# Editing a nanobody against a bacterial helix-turn-helix transcriptional regulator

The target was a bacterial helix-turn-helix transcriptional regulator: MTKESGVKFLTIAELARRWRVSKSWVDKAKALHPETLPKYIKIGRLIRFPLDEVIKHEQQSLNWVEGE

The starting binder was a nanobody, numbered here sequentially along its chain: EVQLLESGGGLVQAGDSLRLSCAASGRTFLLKNTGWFRQAPGKEREFVAAINVIVGPTYYADSVKGRFTISRDNAKNTVYLQMNSLKPEDTAIYYCAARSWTSRGSIRRPEGYKYWGQGTQVTVSS

Predicted complex (target, then binder):
Amino acid sequence: MTKESGVKFLTIAELARRWRVSKSWVDKAKALHPETLPKYIKIGRLIRFPLDEVIKHEQQSLNWVEGE
Amino acid sequence: EVQLLESGGGLVQAGDSLRLSCAASGRTFLLKNTGWFRQAPGKEREFVAAINVIVGPTYYADSVKGRFTISRDNAKNTVYLQMNSLKPEDTAIYYCAARSWTSRGSIRRPEGYKYWGQGTQVTVSS
């Protein structure tokens, strides 16, 4: 058995809640500047963000803090 | 693309508190860090505080640690600077600044910031 069967995904609404932004904020980011969002997959019309990619993206937001 | 508007400046007495606001508008999803710099007459613009608006970590200049608190309200696209125990040395124009996912350089240096407000005056009299 692979561990992929236990992989967690966030919906757009769940990502917005996690970051304390609106769903519209996430939708606009996806449409205009997808590099500002974690990697995601599409299942038909549904958008899903793997939790590992969300965490990776959040960690990357910290990588450019220099000077201390 | 992104506009920053400061508010909340004014004239206060030493020991007083003030709260500055920085409201972002436009494509706010571009922003990664938002912060504050200040400039007193005849001096260079200096770092005050910054926050990562995605995950929340905060950064402060040594001169303001323990007195100033930066915070965010992502629902309002607004960052706040609570300034307590104000001193005459805190007198300056306070600028809101922000950097994007493509910004490089130090979070503590003005060159690391792409977007700037017009500034709000804070004057602390003794």

All structures and effects on binding were computed predictions, not measurements.

Design 1. Three edits were made to the starting binder: N to V at position 52 and I to Y at position 54 in CDR2, and R to Y at position 104 in CDR3. The predicted outcome for binding was a steep decline. Binder N52 had hydrogen-bonded to target S61, I54 had rested on target W19, and R104 had only grazed target W64. Valine cannot make side-chain hydrogen bonds, but the variant could not be placed reliably, and no single edit could be blamed.

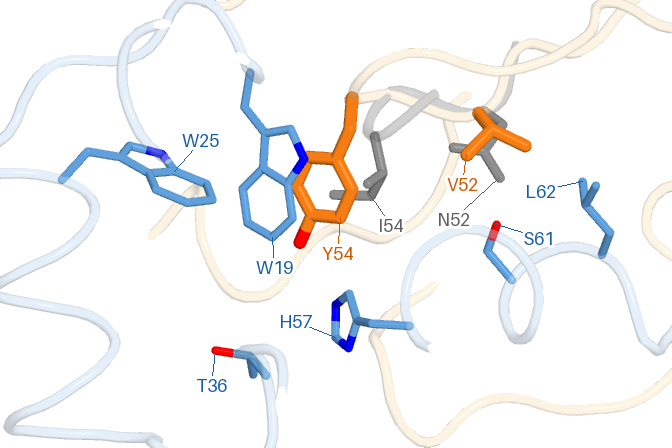
I to Y at position 54 and N to V at position 52 near target W19 and S61, with old side chains gray, new ones orange and target residues blue. These views use one predicted model apiece and draw its polar contacts as dashes; the description keeps to bonds found in a majority of the models.

Design 2. Under F to L at position 29 in CDR1, predicted affinity moved sharply downward. The phenylalanine ring had lain against five target residues: W25, K28, A29, L32 and H33. Leucine gave no dependable pose, suggesting that hydrophobicity alone could not replace the broad, flat ring.

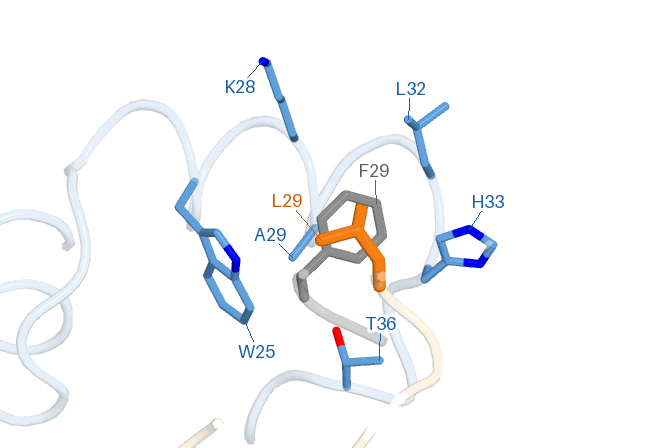
F to L at position 29, with target W25, K28, A29, L32 and H33.

Design 3. Once N to D at position 52, R to F at position 104 and G to I at position 105 were introduced, the binder was predicted to bind far more loosely. Aspartate removed the hydrogen-bond donor of the amide facing target S61, while the CDR3 edits put hydrophobic groups near target W64. Without a trustworthy pose, the cause remained open.

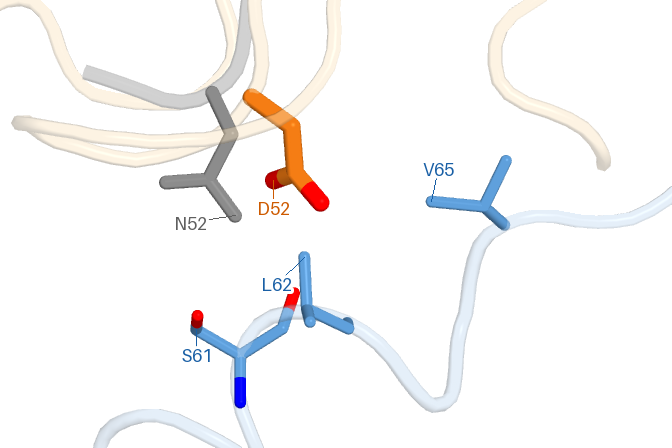
N to D at position 52, laid onto the earlier design's pose, with target S61, L62 and V65.

Design 4. A single edit was made: N to R at position 52. The result was a decline in predicted binding. Arginine still hydrogen-bonded to target S61 but lost the bond to its backbone. Binder V55 also lost contact with target L62, as did binder W101 with target S61. The long side chain probably fitted poorly where a compact amide had served.

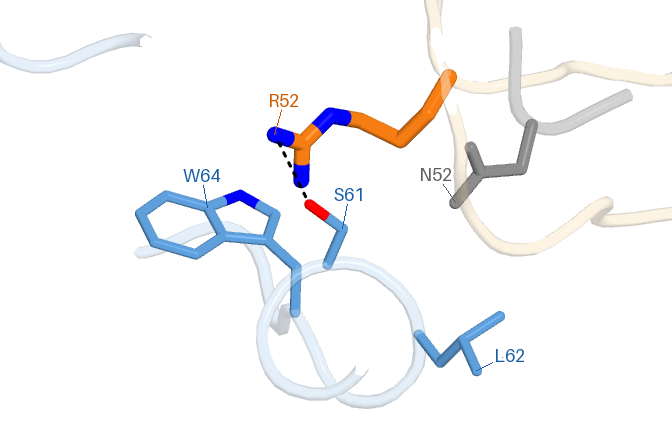
N to R at position 52, with target S61, L62 and W64.

Design 5. Under R to Y at position 27 in CDR1, I to L at position 54 and S to D at position 100 in CDR3, predicted affinity moved upward. Tyrosine settled against target L32, which arginine had only brushed. Leucine kept the contact with target W19, and position 100 made no lasting contact before or after. Binder N52 also gained target L62, and binder W101 gained target Q60. The extra packing may have helped, though no edit was tested alone. This design became the current lead.

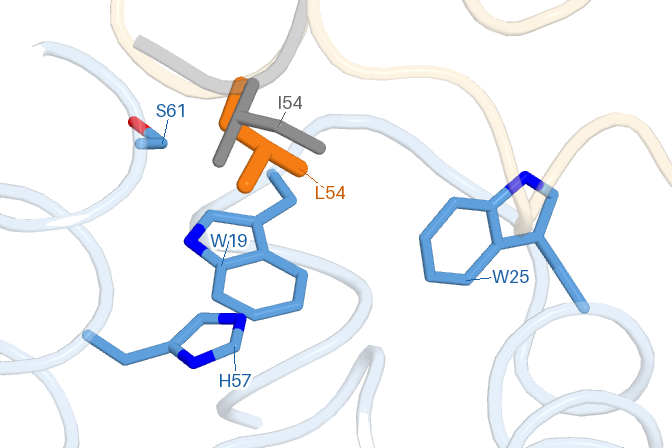
I to L at position 54, with target W19, W25, H57 and S61.

Design 6. With L to H at position 30 in CDR1 and Y to V at position 59 in CDR2, the binder was expected to bind much more loosely than the current lead. Binder L30 had packed against target H33, whereas histidine merely skimmed H33 and T36. Position 59 traded a faint touch on target L62 for packing on target W64. Losing the leucine contact was a plausible cause, but the edits were not separated.

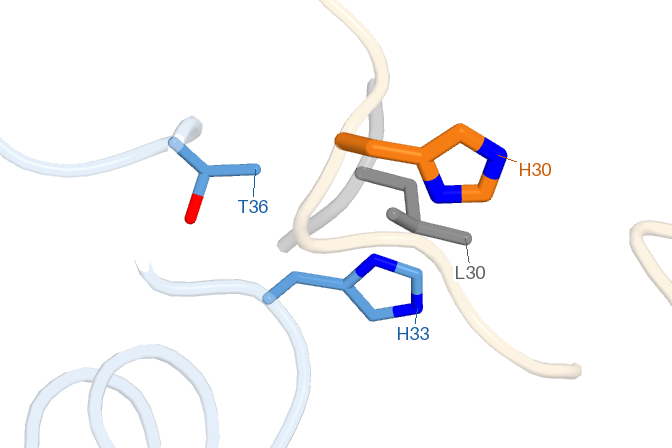
L to H at position 30, with target H33 and T36.

Design 7. The current lead received F to V at position 29. The computed outcome for binding was a decline. Valine kept target W25, A29 and H33 but lost K28 and L32, and binder W101 lost target Q60. The short, branched side chain apparently covered too little of the target helix.

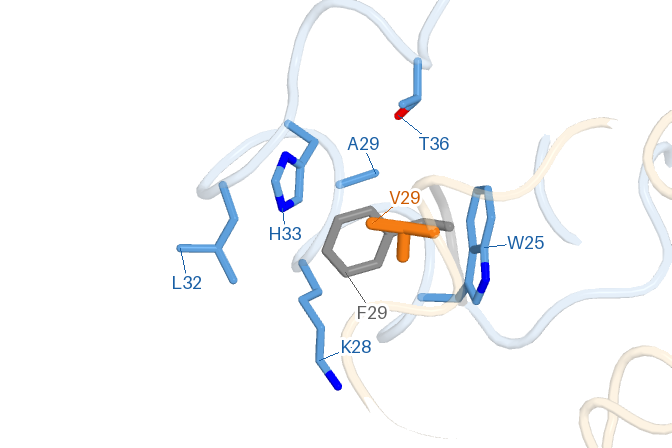
F to V at position 29, with target W25, K28, A29, L32 and H33.

Design 8. Under F to Y at position 29, modelled affinity moved downward. Tyrosine reached the same five target residues as phenylalanine, although binder Y27 lost its packing on target L32. The added hydroxyl may have been awkward to accommodate, but the contacts explained little of the decline.

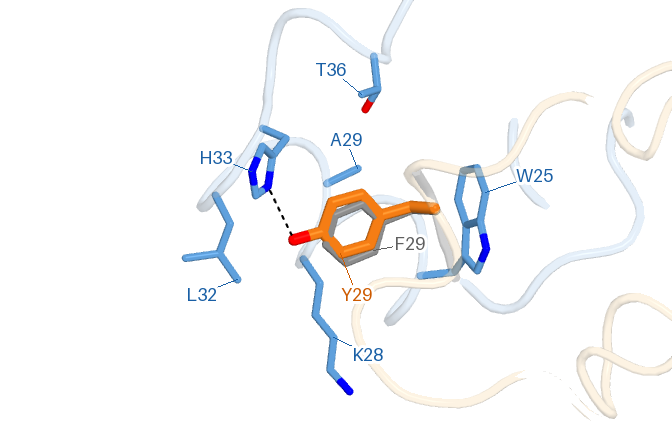
F to Y at position 29, with target W25, K28, A29, L32 and H33.

Design 9. Once N to R at position 52 and V to P at position 55 were made in CDR2, the binder was predicted to hold the target far more loosely. Binder N52 had engaged target S61 and L62, and binder V55 had lain against target E58 and L62. No reliable pose emerged. Arginine alone had hurt in design 4, and proline may have added to the cost by restricting the loop's backbone.

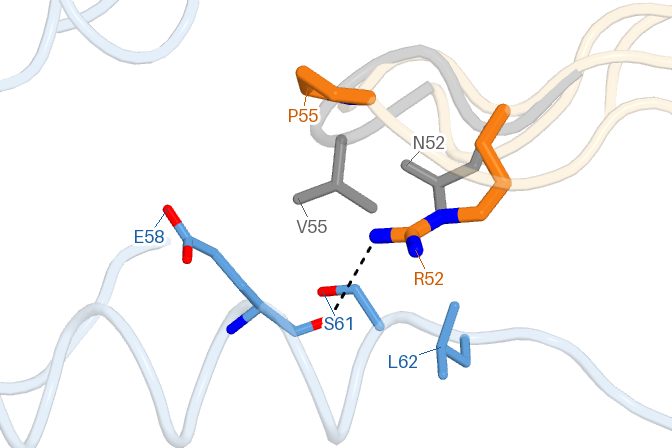
N to R at position 52 and V to P at position 55, with target E58, S61 and L62.

Design 10. One edit was made: L to S at position 30. The predicted outcome was a large decline in binding. Serine gave up the packing against target H33 and only grazed target T36. Together with design 6, this suggested that a nonpolar side chain reaching H33 mattered greatly, however modest the contact looked.

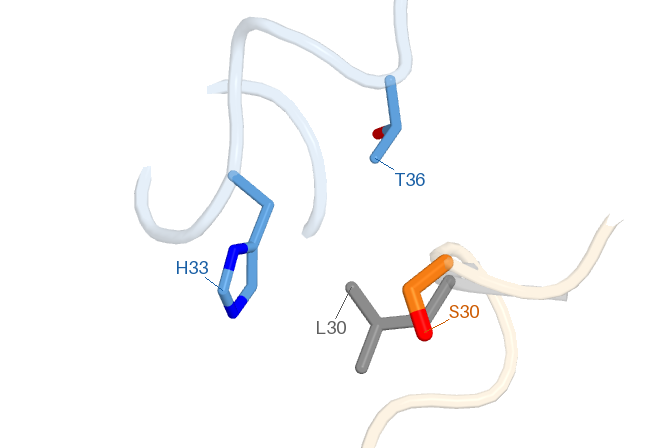
L to S at position 30, with target H33 and T36.

Design 11. Under Y to L at position 27 and N to D at position 33, both in CDR1, predicted affinity rose. Binder N33 had scarcely reached target S61, whereas aspartate packed against target W64. Meanwhile, position 27 eased away from target L32, and binder V55 lost target L62. The new W64 contact may have outweighed those losses, but neither edit could be credited alone. Both were carried forward in the current lead.

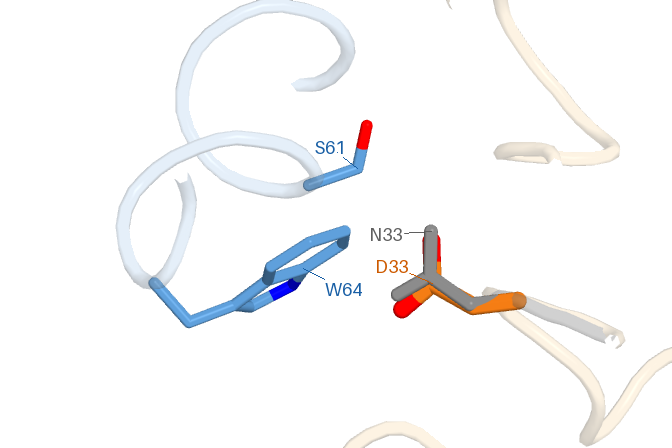
N to D at position 33, with target S61 and W64.

Design 12. Once P to V at position 57 in CDR2 was introduced, the binder was predicted to bind more tightly. Valine lay against target L62, as proline had. Binder V55 regained that same leucine, and binder framework residue N74 picked up target V21. Removing proline's constraint perhaps let the loop settle better while keeping a nonpolar contact. This design became the current lead.

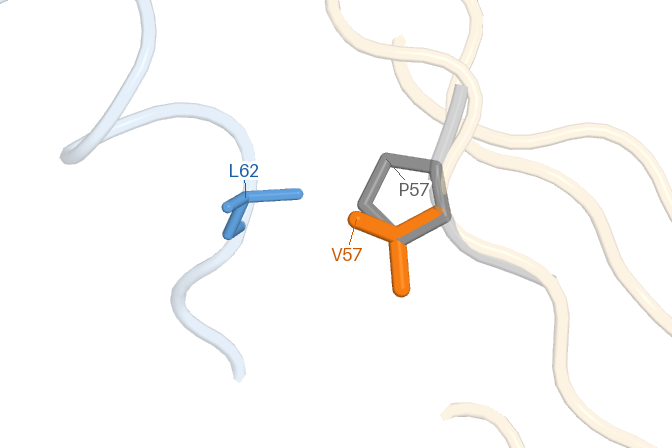
P to V at position 57, with target L62.

Design 13. The next edit was L to H at position 27. The outcome for predicted binding was essentially no change. Both side chains only brushed target L32 and H33, consistent with a tolerant position at the rim of the interface. The current lead kept leucine.

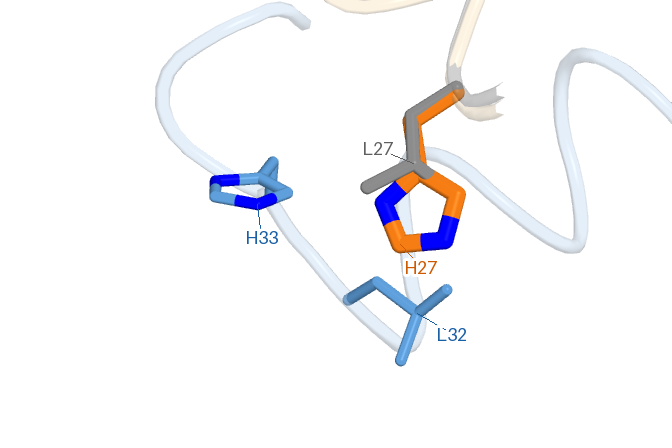
L to H at position 27, with target L32 and H33.

Design 14. Under F to E at position 29, computed affinity fell. Glutamate packed against target W25, K28 and A29 and formed a salt bridge with K28, but lost L32 and H33. Binder S106 also gained target W64. The new charge pair apparently could not repay the loss of the ring's nonpolar surface.

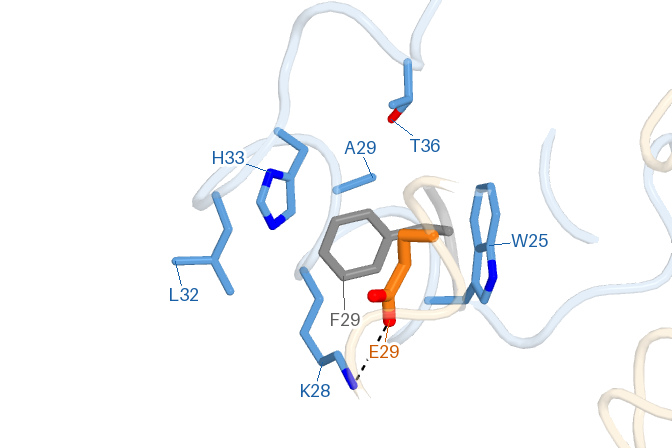
F to E at position 29, with target W25, K28, A29, L32 and H33.

Design 15. With F to E at position 29 and L to N at position 54, the binder was expected to bind far more loosely. The replaced residues had covered the target's W25 to H33 patch and its W19, respectively, and the variant had no credible pose. Because glutamate alone had cost less, a polar residue facing target W19 probably added to the damage.

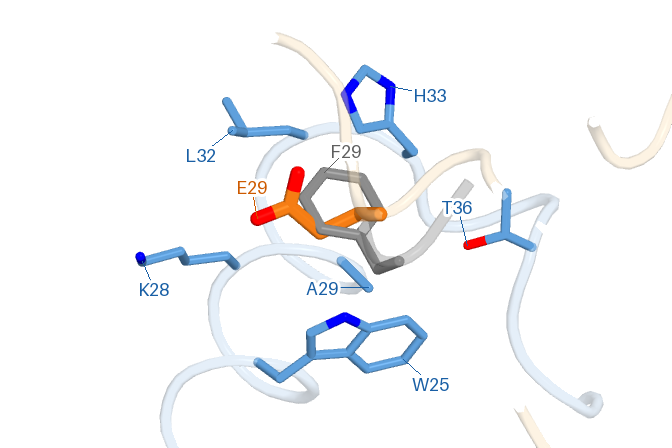
F to E at position 29, with target W25, K28, A29, L32, H33 and T36.

Design 16. F to L at position 29 was tried again, now in the current lead. The predicted outcome for binding was a steep decline. Leucine retained only target W25 and A29, and binder framework residue A75 lost its backbone hydrogen bond with target R20. That second loss hinted that the ring helped to seat the whole binder.

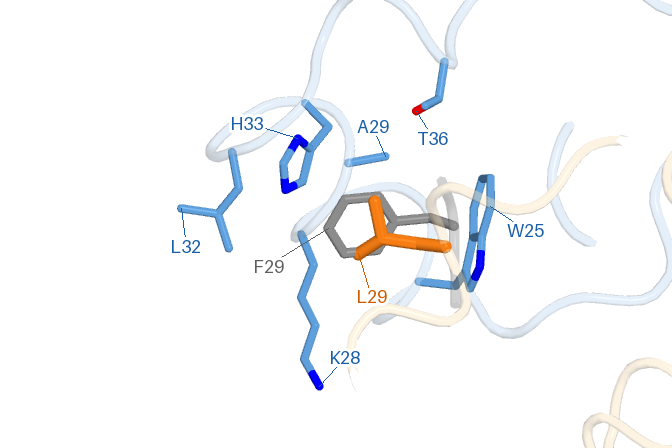
F to L at position 29, with target W25, K28, A29, L32 and H33.

Design 17. Under L to Q at position 27 and F to L at position 29, modelled affinity dropped sharply. Glutamine only skimmed target H33. Binder L29 reached target W25, K28, A29 and H33 but missed L32, while binder N74 lost its packing on target R20 and A75 lost its hydrogen bond there. Design 16 suggested that the edit at position 29 was enough to explain the fall.

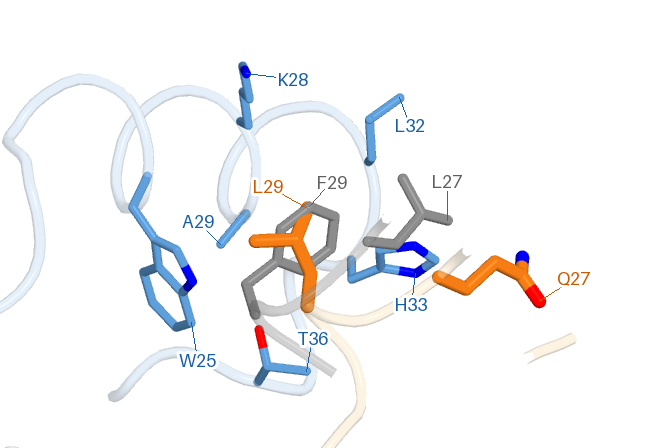
F to L at position 29 and L to Q at position 27, with target W25, K28, A29, L32 and H33.

Design 18. Once S to H at position 106 in CDR3 was introduced, the binder was predicted to bind about as before. Serine had made no stable contact, whereas histidine packed against target W64, and binder Y59 gained a hydrogen bond to the same residue. The added contacts brought no clear benefit, so the edit was not kept.

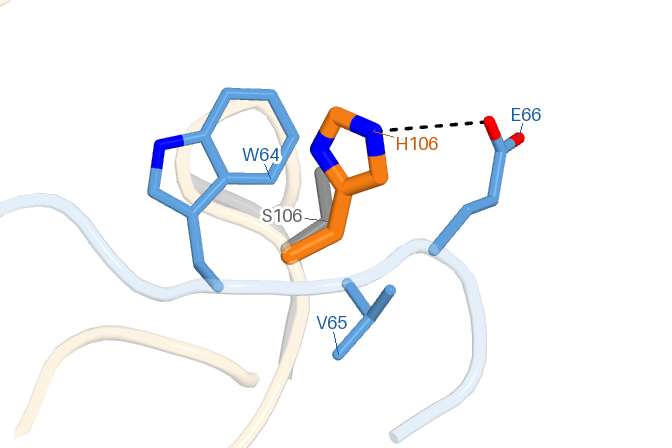
S to H at position 106, with target W64, V65 and E66.

The best binder overall was design 12: EVQLLESGGGLVQAGDSLRLSCAASGLTFLLKDTGWFRQAPGKEREFVAAINVLVGVTYYADSVKGRFTISRDNAKNTVYLQMNSLKPEDTAIYYCAARDWTSRGSIRRPEGYKYWGQGTQVTVSS

It carried R to L at position 27, N to D at position 33, I to L at position 54, P to V at position 57 and S to D at position 100. Its predicted binding was far better than that of the starting binder, although confidence in the modelled interface was only moderate.

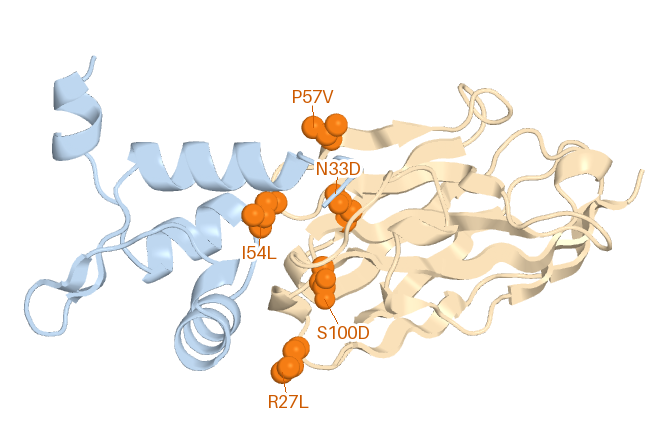
The final complex, with the target pale blue, the binder pale orange and the side chains that differ from the start as orange spheres.

Against this target, the predictions favored a hydrophobic pair in CDR1: binder F29 spread across target W25, K28, A29, L32 and H33, and binder L30 against target H33. In CDR2 they favored the compact amide of N52 for hydrogen bonds to target S61, an aliphatic residue at position 54 against target W19, and valines at positions 55 and 57 around target L62. Binder D33 and D100 were compatible with improvement, but neither was tested alone.

Several unedited binder residues completed the modelled interface. K32 lay against target S61, and W101 against target T36, H57, Q60 and S61, while N74 and A75 hydrogen-bonded to the backbone of target W19 and R20, respectively.

The predictions disfavored every replacement tried for binder F29, even tyrosine or a salt-bridging glutamate, along with serine at position 30 and arginine at position 52. Asparagine at position 54 also appeared harmful, while histidine at position 30 and proline at position 55 were suspect only from combined edits. Positions 27 and 106 offered room for variation, provided the central packing and hydrogen bonds stayed in place.